# Substitutions in a minibinder against elongation factor G-binding protein

The target was elongation factor G-binding protein from Planococcaceae.

Target sequence: MNREITWEIRYNRVRKGDYPMEFLTVANYRLLTKQTTKLLNALTTSKDKDVIGAVKGLIETELRTALPESQETQSIVDQVNEITDRTHADLFLHAVKAYVIPFHAPEAEDLKRLFKKEKRLQIPPLTSYDWKEVSYFSWKDSGTHRQYFVLEQDGKWQTLQGVTKTDTVKGVCRICRQHTLVNLFTATVKGKTEDAFTSYSHYICEDPAVCNTNLDNYEQITTFVEENRKQK

Starting binder sequence: EEGPMATFRVTMTVDDDNLSPDLRELIAEGEELRAAGKLNGATFADLSPADRRRVFRVLSKAAIYASGLPEPPPPQLLFN

All structures and binding outcomes here are predictions, with no experimental measurements behind them.

## D16E and P75F

Binder Asp16 formed a salt bridge with target Arg3, and binder Pro75 lay against target Ala98 and Tyr99. Predicted binding was unchanged, and the starting sequence remained the working design. Both replacements reproduced the old contacts, with glutamate preserving the negative charge.

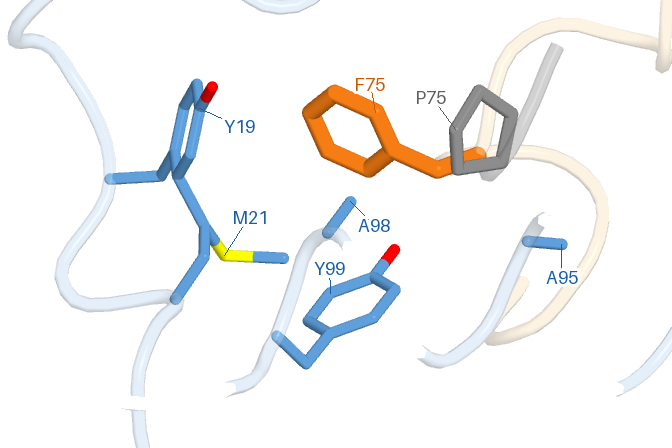
P75F near target Ala95, Ala98 and Tyr99, with the old side chain gray, the new one orange and target residues blue. Throughout, dashed lines are the polar contacts of just the one model drawn; some don't hold up in repeat predictions, and the text doesn't count them.

## D16Q and L78M

This variant removed the charge facing target Arg3 and replaced binder Leu78, which touched target Phe92, Ala95, Val96 and Tyr99. The pair was predicted to be tolerated but was not adopted. Gln16 lost the salt bridge, while Met78 covered the same hydrophobic patch and added a backbone hydrogen bond to target Ser75.

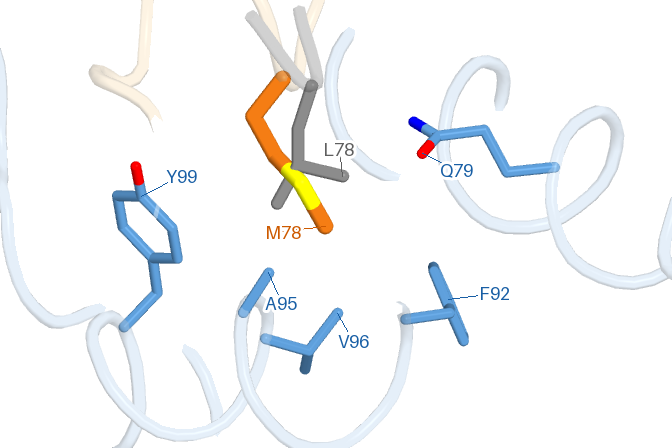
L78M with target Gln79, Phe92, Ala95, Val96 and Tyr99.

## A6G and P72W

The binder's Ala6 rested against target Tyr11 and Arg13, and its Pro72 against target His94. The variant scored level with the working design, which stayed. Glycine kept only the backbone bond to Tyr11, whereas tryptophan reached target Leu91 and hydrogen-bonded to His94. Loss and gain may have cancelled.

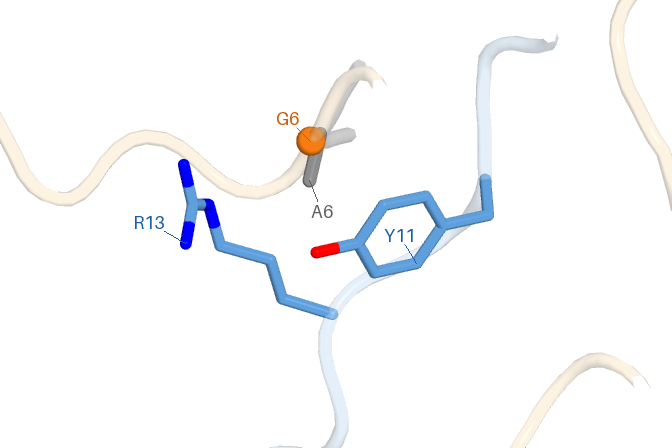
A6G beside target Tyr11 and Arg13.

## E2Q and R9M

Binder Glu2 formed a salt bridge with target Arg13, and binder Arg9 lay across target Thr6 and Glu8. Predicted binding was essentially unaffected, and neither substitution was kept. Gln2 touched target Asn12 instead, and Met9 preserved arginine's packing, suggesting that neither charge was essential.

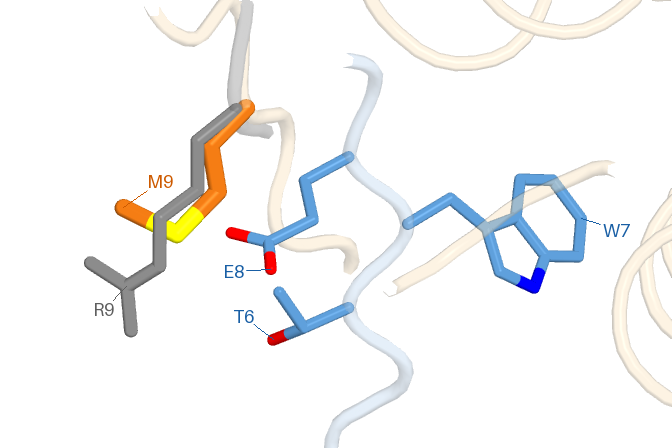
R9M with target Thr6, Trp7 and Glu8.

## V10T and N40R

Binder Val10 paired with the backbone of target Trp7, while binder Asn40 touched that residue and hydrogen-bonded to target Thr6 and Glu8. These substitutions were predicted to be neutral and were set aside. Thr10 added contact with Trp7, and Arg40 retained only the backbone bond to Glu8. New bonds from the neighboring binder backbone may have compensated.

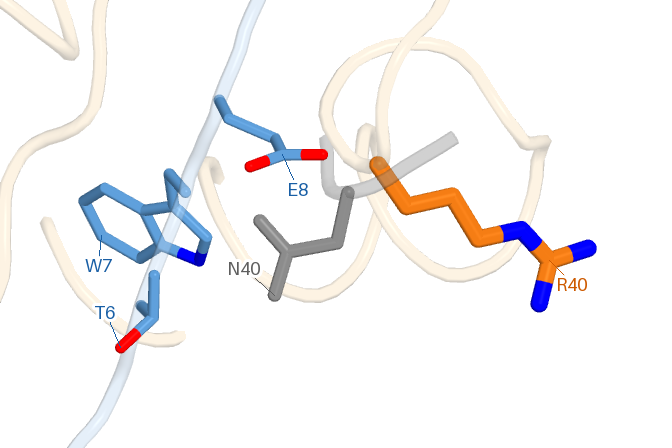
N40R near target Thr6, Trp7 and Glu8.

## T7L and F56Y

Thr7, on the binder's strand, touched target Glu8; Phe56, on its second helix, grazed target Phe92 and Ala95. Predicted binding improved, and this became the working design. Leu7 reached target Arg10 as well as Glu8, plausibly covering the nonpolar stems of those charged side chains. Tyr56 made only glancing contact, but neither substitution was tested alone.

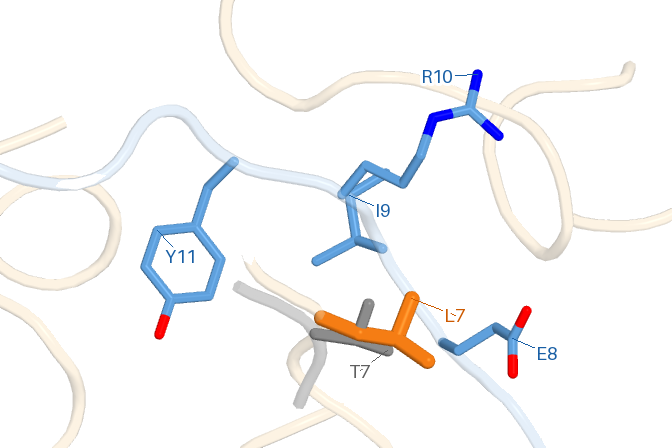
T7L alongside target Glu8, Ile9, Arg10 and Tyr11.

## M12L

Binder Met12 paired with the backbone of target Ile5 and packed against both Ile5 and Trp7. Leucine was inferior by the score, so methionine stayed. The backbone bond and Trp7 contact survived, but packing against Ile5 disappeared. A longer, unbranched side chain probably spanned these residues more easily.

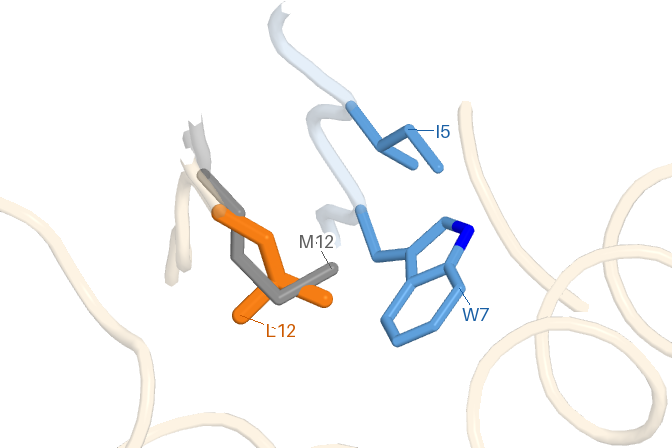
M12L with target Ile5 and Trp7.

## L7T and P75F

The binder's Leu7 covered target Glu8 and Arg10, and its Pro75 touched target Tyr99. Predicted binding was reduced, and both substitutions were dropped. Threonine gave up Arg10, consistent with a benefit from leucine. However, Phe75 also left Tyr99 for target Ile9 and Tyr11, so either change could have been responsible.

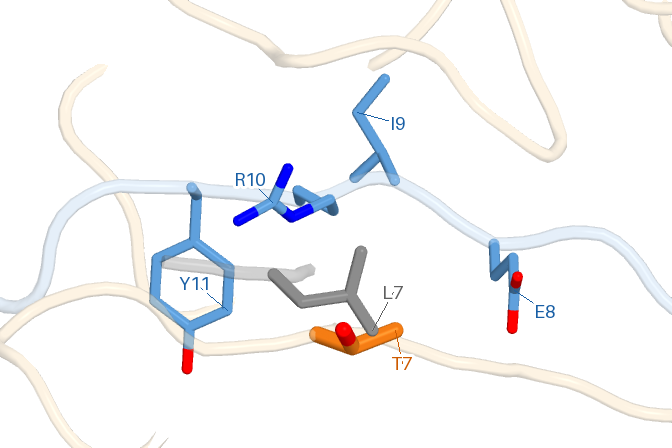
L7T near target Glu8, Ile9, Arg10 and Tyr11.

## Y56W

Binder Tyr56 only brushed target Gln79 and Ala95. Tryptophan scored above it and entered the working design. Trp56 settled against Leu91, Phe92 and Ala95 on a target helix. Its larger ring system apparently reached a hydrophobic surface that phenylalanine and tyrosine had scarcely met.

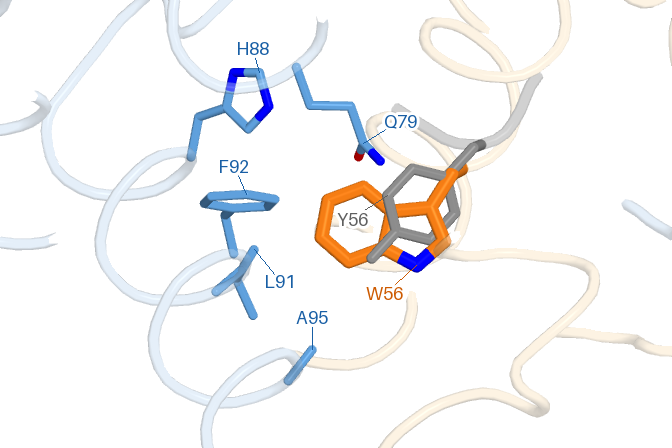
Y56W with target Gln79, His88, Leu91, Phe92 and Ala95.

## F8I and D16E

Binder Phe8 paired with the backbone of target Ile9 and lay against target Tyr11; binder Asp16 still faced target Arg3. The variant scored below the working design and was discarded. Glu16 kept the salt bridge, and Ile8 added packing against Ile9 while retaining Tyr11. Because D16E had appeared in a tolerated pair, losing the aromatic ring was the likelier cause.

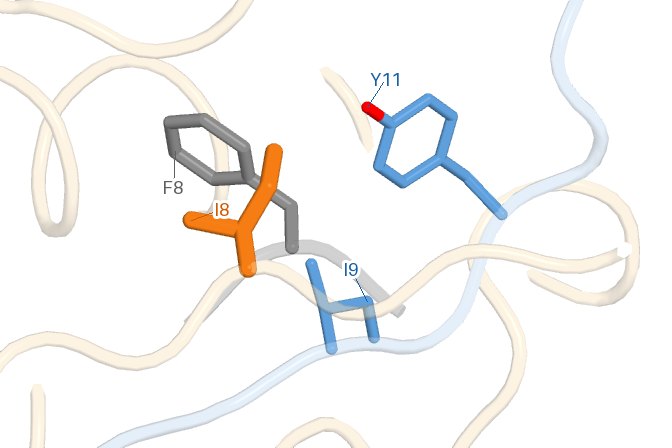
F8I beside target Ile9 and Tyr11.

## M5I and A42S

The binder's Met5 touched target Arg10, Tyr11 and Asn12, and its Ala42 made a backbone bond to Arg10. This pair was predicted to be advantageous and was carried forward. Ile5 lost Tyr11, Ser42 kept the bond, and binder Gly3 and Gln76 gained backbone hydrogen bonds. Isoleucine's preference for strands may have helped, although the contacts offered no clear explanation.

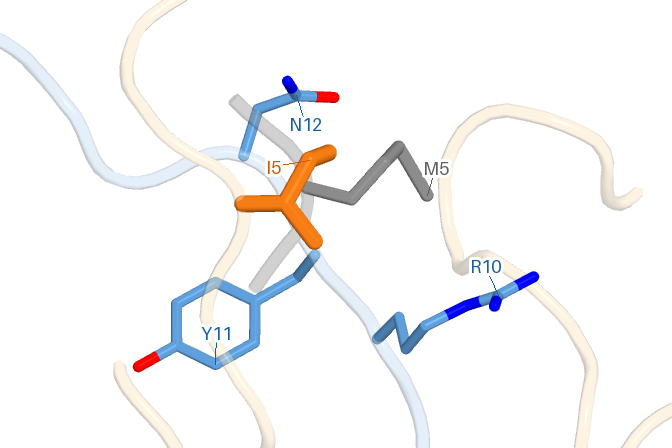
M5I with target Arg10, Tyr11 and Asn12.

## F8I and Q76P

Binder Phe8 lay against target Tyr11, while binder Gln76 touched target Val14 and bonded through its backbone to target Tyr99. Predicted binding fell, leaving the working design as it was. Ile8 again added Ile9, but Pro76 lost both interactions, and a distant binder loop lost its bonds to target Met1. Both variants carrying F8I had scored lower, implicating it without isolating it.

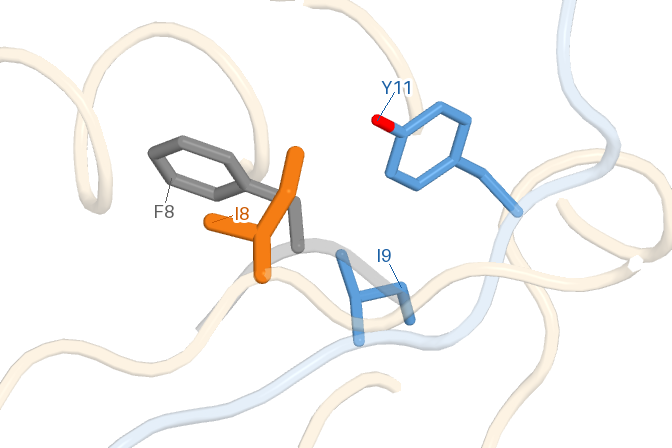
F8I against target Ile9 and Tyr11.

## P73L and P75F

Binder Pro73 had no consistent target partner, and binder Pro75 touched target Ala98 and Tyr99. The variant was superior by the score and became the working design. Leu73 reached target Ile9 and Tyr11, while Phe75 lay among target Gln79, Phe92, Ala95, Val96 and Tyr99. Earlier variants with P75F had brought no gain, so replacing both prolines may have let this segment bury its hydrophobic side chains differently.

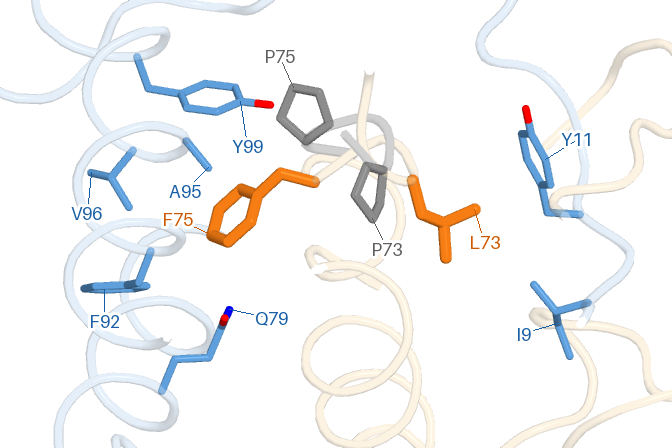
P73L and P75F with target Ile9, Tyr11, Gln79, Phe92, Ala95, Val96 and Tyr99.

## A6M and V58R

The binder's Ala6 sat against target Tyr11 and Arg13, and its Val58 against target Trp7. The pair was predicted to be severely damaging and was rejected. The complex could not be modelled reliably, so new contacts were unknown. Crowding at position 6 or a charge in the hydrophobic surroundings of Trp7 might have been responsible.

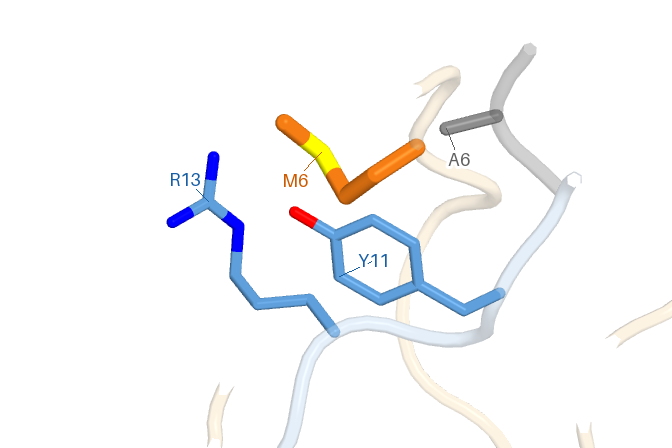
A6M near target Tyr11 and Arg13.

## F44I

Phe44, in a binder loop, packed against target Ile9 and Tyr11 and bonded to the backbone of target Arg10. Isoleucine scored far below it, and phenylalanine was retained. Ile44 had the same partners, but binder Thr43 lost its bond to Arg10 and binder Leu73 lost Ile9. The broad ring probably filled this space and supported its neighbors better.

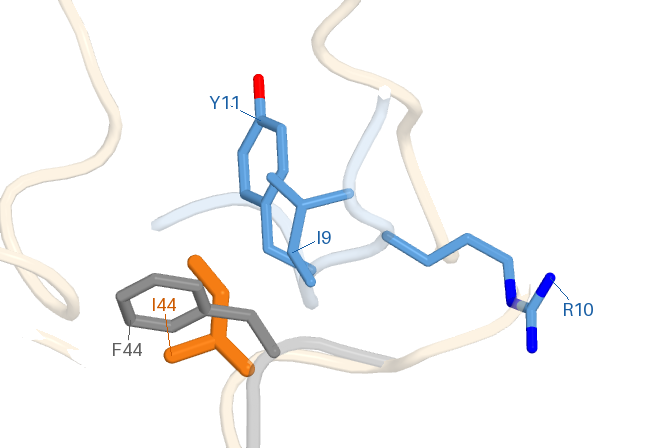
F44I with target Ile9, Arg10 and Tyr11.

## L77F and F79V

Binder Leu77 touched target Tyr11, while binder Phe79 nestled among target Phe23, Glu72, Ile76 and Tyr99. Predicted binding was sharply reduced, and neither substitution was kept. Val79 lost Phe23, Ile76 and Tyr99, probably being too short. Phe77 gained target Ile9 but may have displaced binder Leu73, which lost its target contacts.

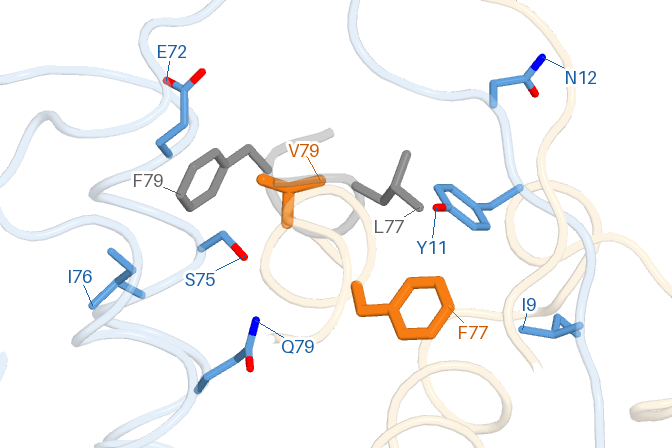
L77F and F79V with target Ile9, Tyr11, Glu72, Ser75 and Ile76.

## L26Y and L73F

The binder's Leu26 packed against target Trp7, and its Leu73 against target Ile9 and Tyr11. This variant was far inferior by the score and was not adopted. Tyr26 only skimmed Trp7, Phe73 found no stable partner, and binder Lys61 lost its salt bridge to target Asp85. Either ring may have been too bulky for a site that suited leucine.

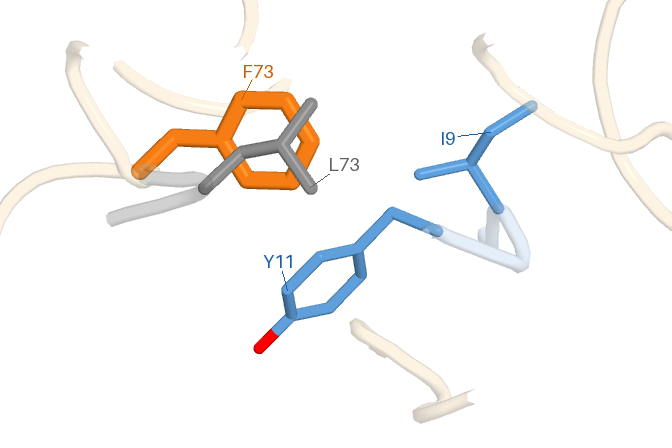
L73F near target Ile9 and Tyr11.

## The resulting design

The best design carried M5I, T7L, A42S, F56W, P73L and P75F. It scored far above the start, with a confidently predicted interface.

Final binder sequence: EEGPIALFRVTMTVDDDNLSPDLRELIAEGEELRAAGKLNGSTFADLSPADRRRVWRVLSKAAIYASGLPEPLPFQLLFN

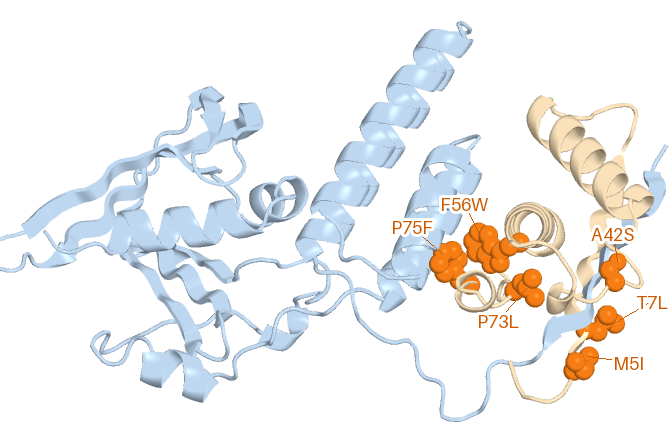
The whole final complex, with the target pale blue, the binder pale orange and side chains differing from the start as orange spheres.

## What the target wanted from a binder

The predictions favored a binder strand paired with the target's N-terminal strand, with hydrophobic side chains fitted around target Ile5, Trp7, Ile9 and Tyr11. Single substitutions supported flexible methionine at binder position 12 and an aromatic ring at 44. Paired substitutions pointed less firmly to phenylalanine at 8, leucine at 7, 26 and 73, and isoleucine at 5 with serine at 42.

Against the target's helices, the predictions favored large aromatic groups on the binder: tryptophan at 56 most clearly, phenylalanine at 75 when accompanied by Leu73, and probably phenylalanine at 79. Charges at binder positions 2, 9 and 16 appeared dispensable.

The changes to avoid, by prediction, were shortening binder Met12, trading the rings at 8, 44 or 79 for branched aliphatic groups, enlarging the leucines at 26, 73 or 77 into rings, and combining bulk at 6 with charge at 58. Only the warnings for 12 and 44 rested on isolated substitutions.